Client: The target is a nuclear transport factor 2 family protein from Oscillospiraceae: MHDILLAREKQFFVRVYTSDRSWLETVLHRDFLECGSSGRLFGREDTIQSLLALTGDRDITIYNYRCSALGPGCWLVNYMTGMGEDWYYRTSIWVGQAAPQLRFHQASRLVKRGMPTTY

The starting design is a 73-residue minibinder: MRVELTPEEAIALAAYTVLYLYDQGLIDASPEQRRRLRRLLREFGPRPRVAVLAELARDFGRRFAAAARRRES

Folding the sequences together gives this model.
């Protein structure tokens, strides 16, 4: 499950997947909720429309990825994305054993103190 | 993990963990974002399991804070 959900998280940054409504309907739970960095909540359809409106890939690398089983068919995913001083903490809840679907996503801006040390 | 969570309890845990990281000064979160996270915690965090969710959130938050000093891809 660890590698499967890592691949799913990466796919959400790639326009080949996010421009495909059928793919989005497959991977997004019907009760999906996203809380973006602005504090706005998006439901499943709002999120689909927002992703379909993207015009390009987001060149994003996932760092410090962790996948934790919380119960049967329930996983917590945590990771960071960023470059330079523009970093985000991201967390997701995935549900379903055979075909996991994204139930919740939250992104929060990391402050300098929370960013990985660069050299 | 010894404790099994429902998907709703997992959302409450995720929200609690974000609020913990904010309280520790590691993330930025707007007043609106914090208000929405607190609503999710109240809506999905059942009272009998509040102490367990709080302990788990602090544990996940501490592990994130420790790992944040190292960049691992």
């Amino acid at each position: 499950m660890h590698d499967i959900l890592l691949a799913r998280e990466k796919q959400f940054f790639v326009r080949v997947y996010t421009s495909d409504r059928s793919w989005l309907e497959t991977v997004l739970h019907r009760d999906f909720l996203e809380c973006g960095s602005s504090g706005r909540l998006f439901g499943r359809e709002d999120t689909i429309q927002s992703l379909l409106a993207l015009t390009g890939d987001r060149d994003i690398t996932i760092y410090n990825y962790r996948c934790s089983a919380l119960g049967p068919g329930c996983w917590l995913v945590n990771y960071m994305t960023g470059m330079g001083e523009d970093w985000y903490y991201r967390t997701s809840i995935w549900v379903g054993q055979a075909a996991p679907q994204l139930r919740f996503h939250q992104a929060s801006r990391l402050v300098k103190r929370g960013m990985p040390t660069t050299y | 993990m010894r404790v099994e969570l429902t998907p709703e309890e997992a959302i409450a845990l995720a929200a609690y963990t974000v609020l913990y990281l904010y309280d520790q000064g590691l993330i930025d979160a707007s007043p609106e974002q914090r208000r929405r996270l607190r609503r999710l915690l109240r809506e999905f965090g059942p009272r009998p399991r509040v102490a367990v969710l709080a302990e788990l959130a602090r544990d996940f938050g501490r592990r994130f804070a420790a790992a944040a000093r190292r960049r691992e891809s």

How does it sit?

Consultant: Its three helices lie against the target's strands. On helix 1, Ala10, Ile11 and Ala14 cover a patch around target Ile93 and Phe104. Helix 2 meets the loop around target Gly39, and helix 3 reaches target Met80 and Tyr89. Binder loop residues Leu5, Leu26 and Asp28 form backbone hydrogen bonds with target Leu70, Val111 and Arg109, respectively. All structures and outcomes here are predicted, and none is measured.

Client: Each round edits the best design so far, the parent. Weaker or stronger: the binder with Ile27→Met/Arg70→His?

Consultant: Much weaker, by prediction. In the parent, loop residue Ile27 rests against target Ser108, while Arg70 on helix 3 has no lasting contact. The variant cannot be placed reliably, so its contacts offer no explanation.

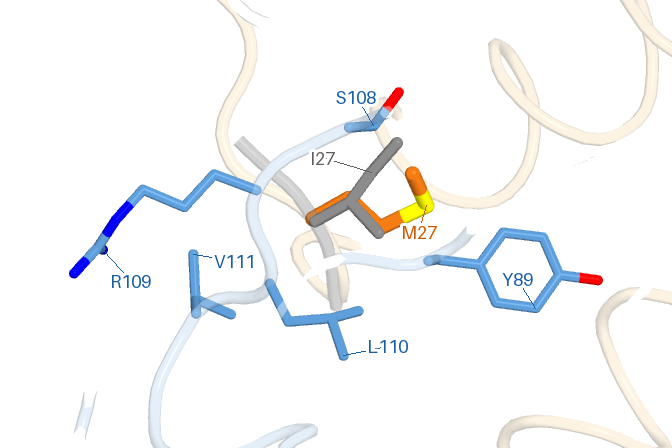
Ile27→Met near target Tyr89 and Ser108, with the old side chain gray, the new one orange and target residues blue. Dashes in these pictures mark polar contacts in a single prediction; some don't hold up in repeat predictions, and the text doesn't count them.

Client: Is the Leu13→Ile/Phe60→Tyr variant a stronger binder than the parent?

Consultant: No, it is predicted to be far weaker. Leu13 on helix 1 lies against target Leu70, whereas isoleucine only grazes target Leu76. On helix 3, Tyr60 keeps phenylalanine's contacts with target Ser68 and Leu76 and adds Leu70. Earlier branching or an extra hydroxyl may fit this largely hydrophobic patch poorly.

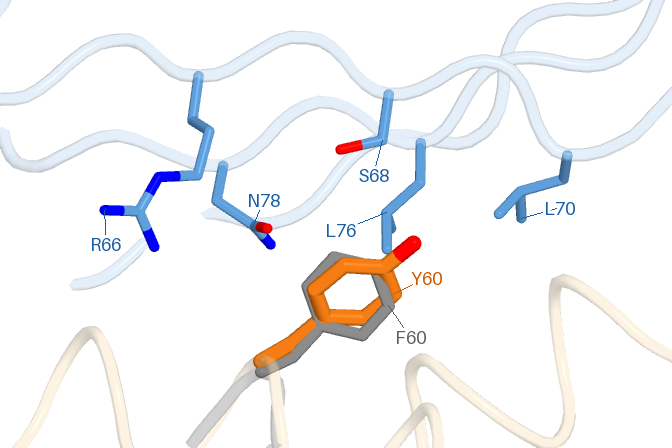
Phe60→Tyr beside target Ser68, Leu70 and Leu76.

Client: Describe the change in predicted affinity resulting from Ile27→Met/Ala68→Ser.

Consultant: It falls sharply. The parent's Ala68, on helix 3, just brushes target Gly114 and Met115, and the variant again has no dependable placement. Suspicion falls on the recurring swap of branched isoleucine for flexible methionine beside target Ser108, though that edit never appears alone.

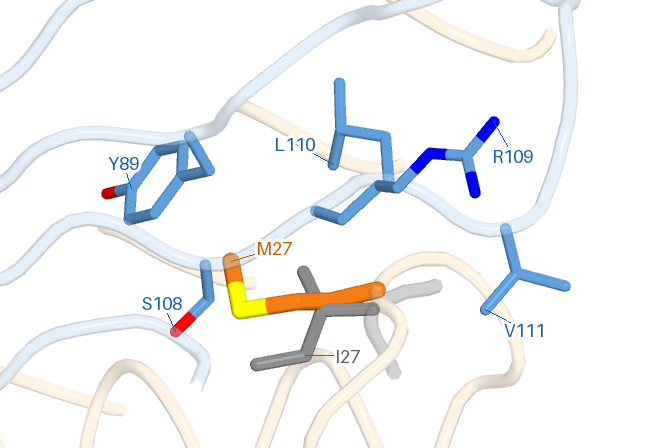
Ile27→Met with target Tyr89 and Ser108 through Val111.

Client: Weaker or stronger: the binder with Ala67→Ile/Glu72→Gln?

Consultant: Stronger in the model, so this becomes the parent. Both edits are on helix 3. Ala67 hardly reaches target Asn64, while the larger isoleucine meets both it and Met80. Glu72 has no steady partner, but Gln72 hydrogen-bonds to the backbone of target Val111 and lies against Arg113. Either edit could help secure this end of the helix.

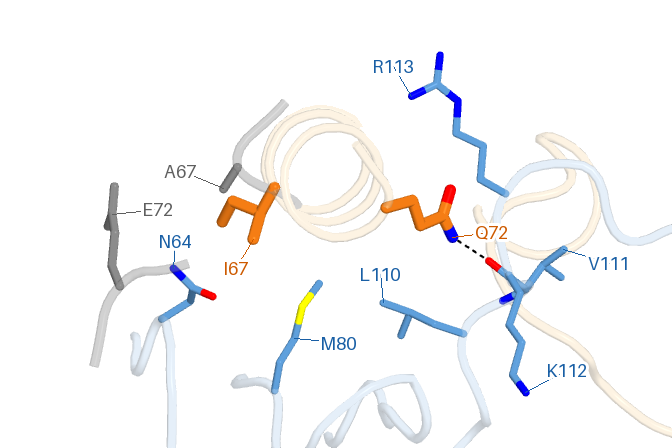
Ala67→Ile/Glu72→Gln near target Asn64, Met80, Val111 and Arg113, with the old binder laid onto the new pose.

Client: Does Ala14→Ser/Leu40→Gln/Phe64→Met make a stronger binder than this parent?

Consultant: No, predicted binding is far weaker. In the parent, Ala14 and helix 2's Leu40 both touch target Phe104, and Phe64 on helix 3 sits among target Asn78, Met80 and Tyr89. Polar groups beside the Phe104 ring may be costly to bury, but there is no trustworthy pose to confirm that.

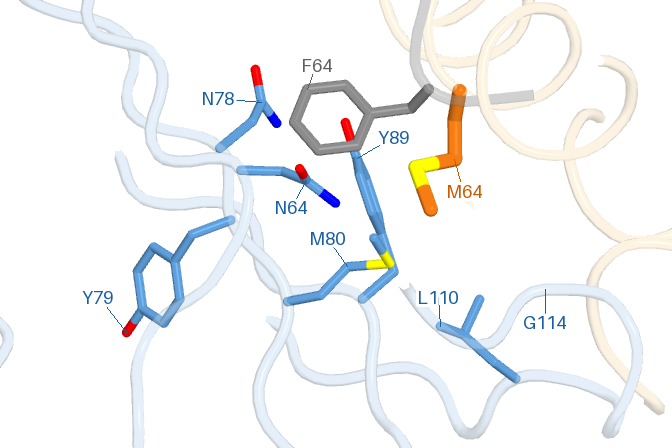
Phe64→Met among target Asn78, Met80 and Tyr89.

Client: How does predicted affinity change with Glu4→Asn/Leu21→Tyr/Arg63→Lys?

Consultant: It drops steeply. Loop position 4 trades contact with target Gly71 for a backbone bond to Leu70, Tyr21 on helix 1 stays against target Tyr89, and Lys63 on helix 3 largely withdraws from target Arg66. Elsewhere, binder Gln72 loses its bond to target Val111, so the cost may lie in a wider shift.

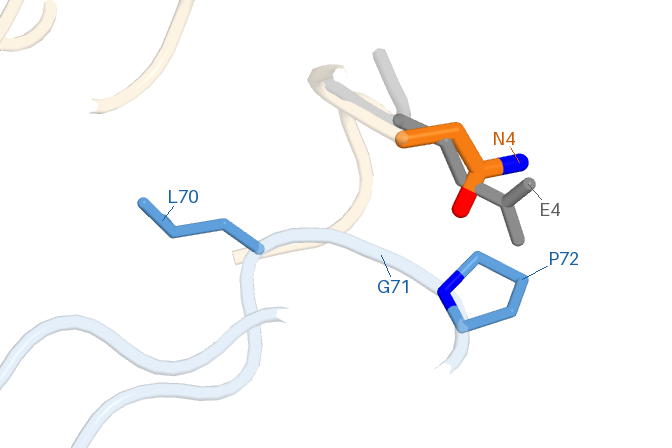
Glu4→Asn beside target Leu70, Gly71 and Pro72.

Client: Weaker or stronger: the binder with Ala29→Leu/Arg63→Gly?

Consultant: Much weaker, as computed. Loop position 29 gains only glancing contact with target Gln106 and Ser108. Gly63 removes a like charge near target Arg66, but also the contact with it, and binder Gln33 loses its bond to target Ala107. Glycine may loosen helix 3, or leucine may displace the loop.

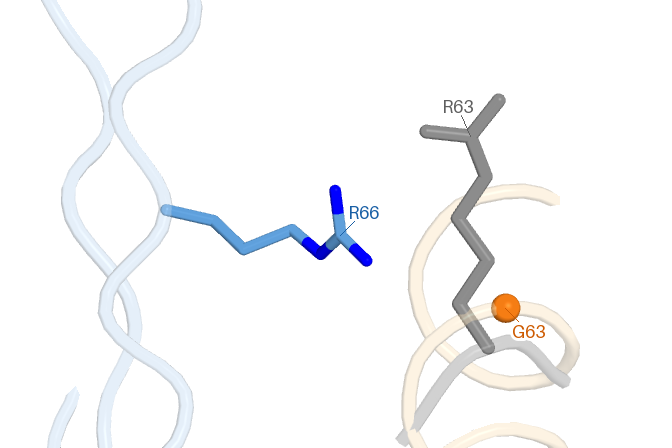
Arg63→Gly opposite target Arg66.

Client: Is the Glu4→Tyr/Ser73→Asp variant a stronger binder than the parent?

Consultant: No, it is expected to be weaker. Tyr4 adds target Pro72 to the Gly71 contact, while the binder's terminal residue still only skims target Arg113. Helix 1 loses contacts with target Leu76, Thr91 and Gln106, which may outweigh a gain at the edge.

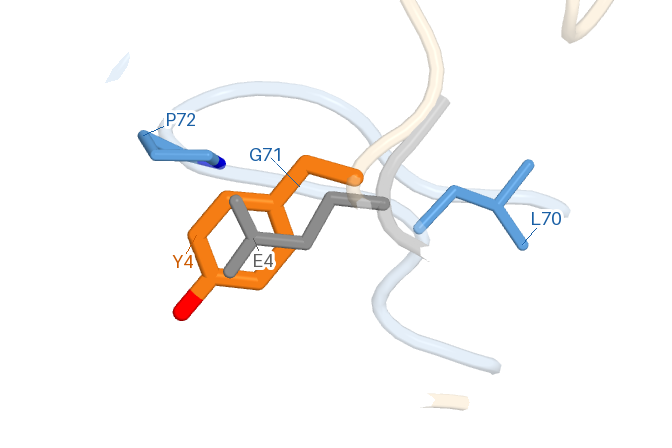
Glu4→Tyr next to target Gly71 and Pro72.

Client: Describe the change in predicted affinity from Asp28→Glu/Gln33→Lys.

Consultant: It rises, and both edits carry forward. Glu28 keeps the backbone bond to target Arg109 and now also nestles against Arg109 and Val111. Lys33 on helix 2 retains glutamine's hydrogen bonds to target Gly36, Ala107 and Ser108 and adds contact with Cys35. The longer side chains seem to add packing while preserving the bonds, and lysine's amine is a natural partner for backbone carbonyls.

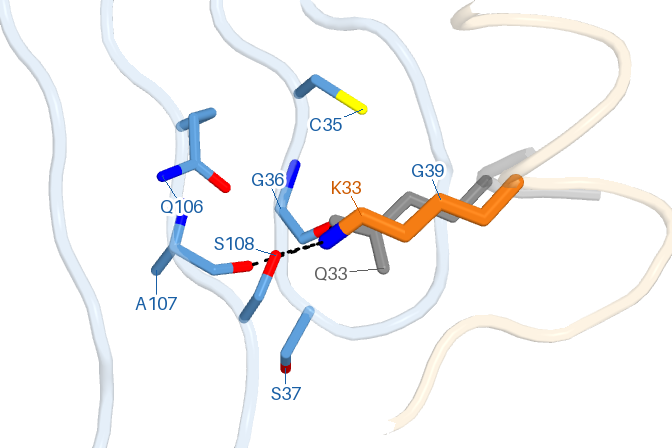
Gln33→Lys among target Cys35, Gly36, Ala107 and Ser108.

Client: Weaker or stronger: the binder with Leu21→Phe/Leu26→Phe/Arg71→Ser?

Consultant: Far weaker, the prediction says. Phe21 still meets target Tyr89, and Phe26 keeps the backbone bond to target Val111. On helix 3, Arg71 lies against target Met80 and Trp87, whereas serine touches Pro116 instead. Losing that long side chain may matter, as may the loss of binder Gln72's hydrogen bond.

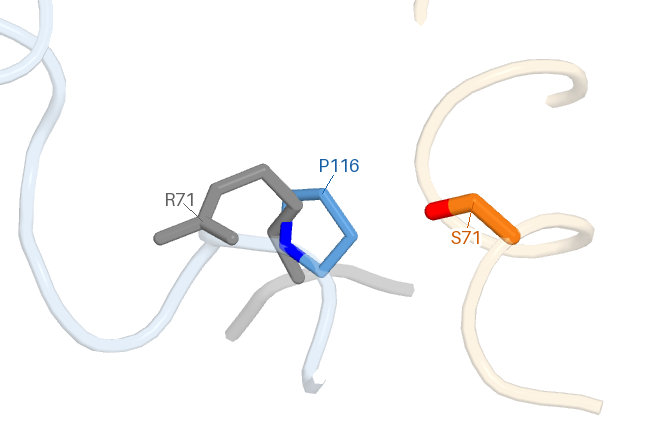
Arg71→Ser near target Pro116, with the old binder laid onto the new pose.

Client: Is the Arg36→Ser/Leu40→Phe/Phe64→Tyr variant stronger than the parent?

Consultant: No, about equivalent by prediction, so the parent stays. On helix 2, Ser36 keeps contact with target Leu41 but loses arginine's bond to Gly39, and Phe40 adds contact with target Leu41. Tyr64 gains hydrogen bonds to the backbones of target Asn64 and Asn78. Those bonds may merely repay the cost of taking a hydroxyl out of water.

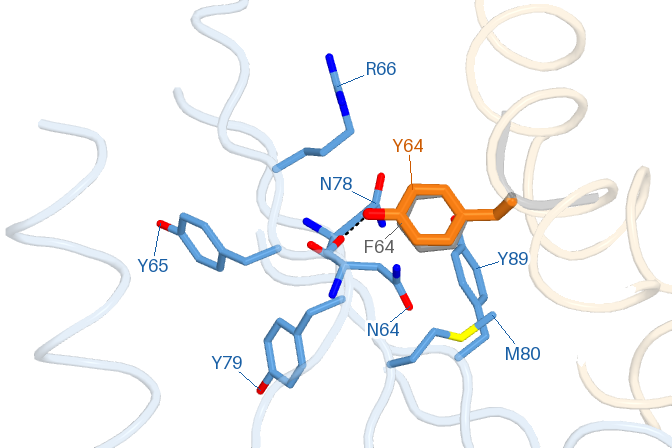
Phe64→Tyr with target Asn64, Arg66, Asn78 and Tyr89.

Client: What happens to predicted affinity with Leu26→His/Arg71→Lys?

Consultant: It holds steady, and the parent is unchanged. His26 keeps the bond to target Val111, which uses only backbone atoms. Lys71 meets target Met80 and Trp87 as arginine does, suggesting that either long, positive side chain can serve.

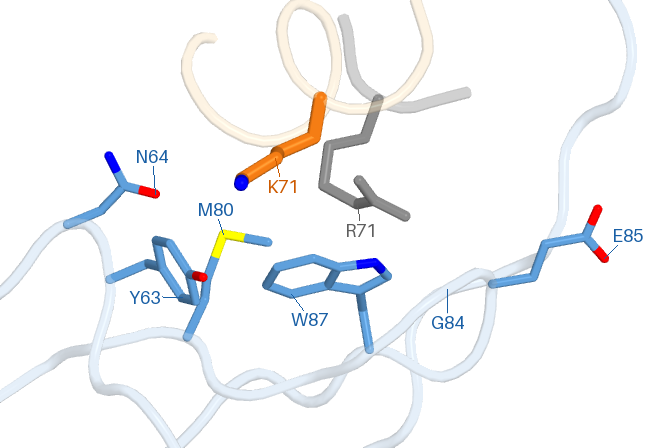
Arg71→Lys beside target Met80 and Trp87.

Client: Weaker or stronger: the binder with Leu5→Arg/Phe60→Met/Arg71→Tyr?

Consultant: Much weaker in the model. Arg5 preserves the backbone bond and contact with target Leu70, but puts a charge by that hydrophobic residue. Met60 exchanges target Ser68 for Asn78, and Tyr71 keeps target Trp87 while losing Met80. These modest contact changes don't single out a cause.

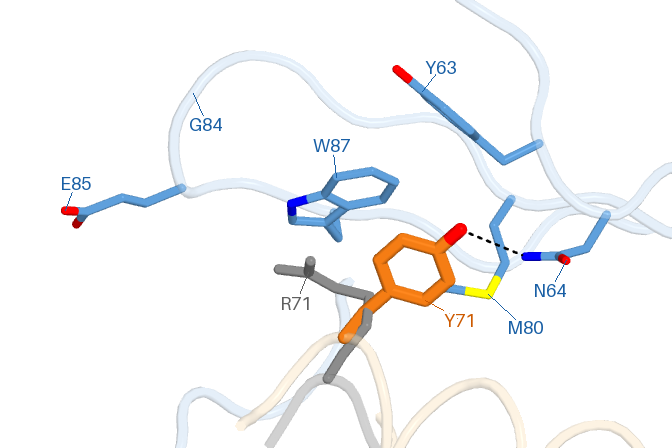
Arg71→Tyr near target Tyr63, Met80 and Trp87.

Client: Is the Arg36→Ser/Gly45→Ala/Phe64→Glu variant a stronger binder than the parent?

Consultant: Yes, it is predicted to be stronger and becomes the parent. Glu64 gives up phenylalanine's contact with target Met80, but forms a salt bridge with Arg66 and a hydrogen bond to Tyr89. Ser36 this time keeps the bond to target Gly39, and loop residue Ala45 stays off the interface. Binder Glu8 also gains a salt bridge with target Arg103. Charge pairing is a plausible reason, although no edit is isolated.

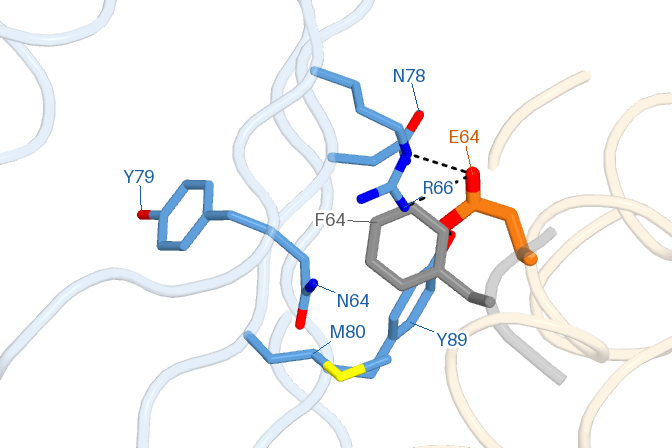
Phe64→Glu among target Arg66, Asn78 and Tyr89.

Client: Describe the change in predicted affinity from Ala10→Lys/Leu21→Met/Glu32→Asp.

Consultant: It falls. Lys10 keeps alanine's contact with target Ile93, reaches Cys74 through Leu76, and bonds to the backbones of target Ala69 and Leu70. Met21 remains against target Tyr89. On helix 2, the shorter Asp32 largely loses glutamate's hold on target Gly39 and Arg40. That loss, or lysine's charge in hydrophobic surroundings, may outweigh the added contacts.

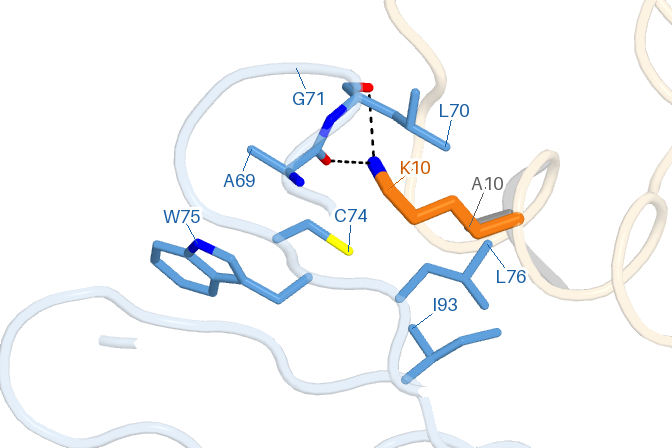
Ala10→Lys near target Ala69, Leu70, Leu76 and Ile93.

Client: Weaker or stronger: the binder with Leu26→Val/Phe60→Gln/Ala68→Val?

Consultant: Stronger, as computed, and the edits are kept. Val26 preserves the backbone bond to target Val111, and neighboring binder Ile27 gains contact with target Tyr89. Val68 settles against target Met80 and Leu110, which alanine scarcely reaches. Gln60 only skims target Leu76, so better hydrophobic filling elsewhere may make up for the missing ring.

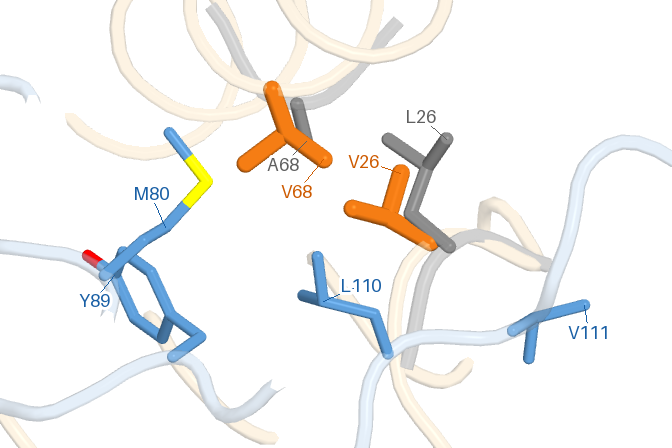
Ala68→Val and Leu26→Val with target Met80, Tyr89, Leu110 and Val111.

Client: Which design is best overall?

Consultant: That last one, predicted to bind far more strongly than the start. It carries Leu26→Val/Asp28→Glu/Gln33→Lys/Arg36→Ser/Gly45→Ala/Phe60→Gln/Phe64→Glu/Ala67→Ile/Ala68→Val/Glu72→Gln.

Its sequence is: MRVELTPEEAIALAAYTVLYLYDQGVIEASPEKRRSLRRLLREFAPRPRVAVLAELARDQGRREAAIVRRRQS

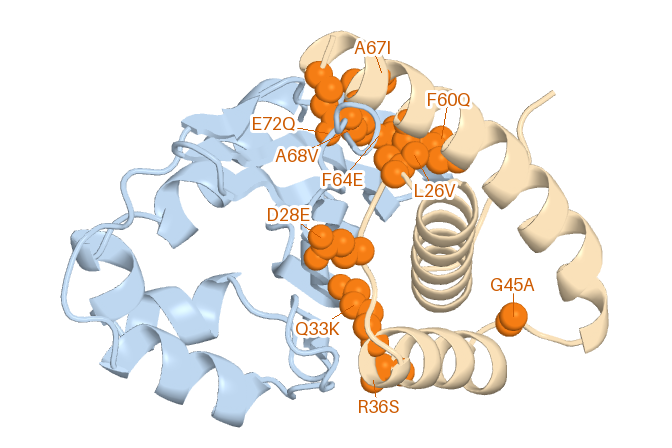
The final complex, with the target pale blue, the binder pale orange and side chains that differ from the start as orange spheres.

Client: What does this target want from a binder?

Consultant: The predictions favor nonpolar residues at binder positions 10, 11, 13, 14 and 40, covering target Leu70, Ile93 and Phe104. They favor backbone pairing at binder positions 5, 26 and 28, with isoleucine retained at 27, and a long hydrogen-bond donor at 33 for the backbones of target Gly36 and Ala107. On helix 3, the preferred combination has glutamate at 64 facing target Arg66 and Tyr89, branched hydrophobic residues at 67 and 68, arginine or lysine at 71 along target Met80 and Trp87, and glutamine at 72 reaching target Val111.

They disfavor designs with methionine at 27, glycine at 63, or new polar groups against the hydrophobic patch. Replacements for Leu21 also appear only in designs predicted to be weaker. Because the edits come in groups, each of these preferences is an inference.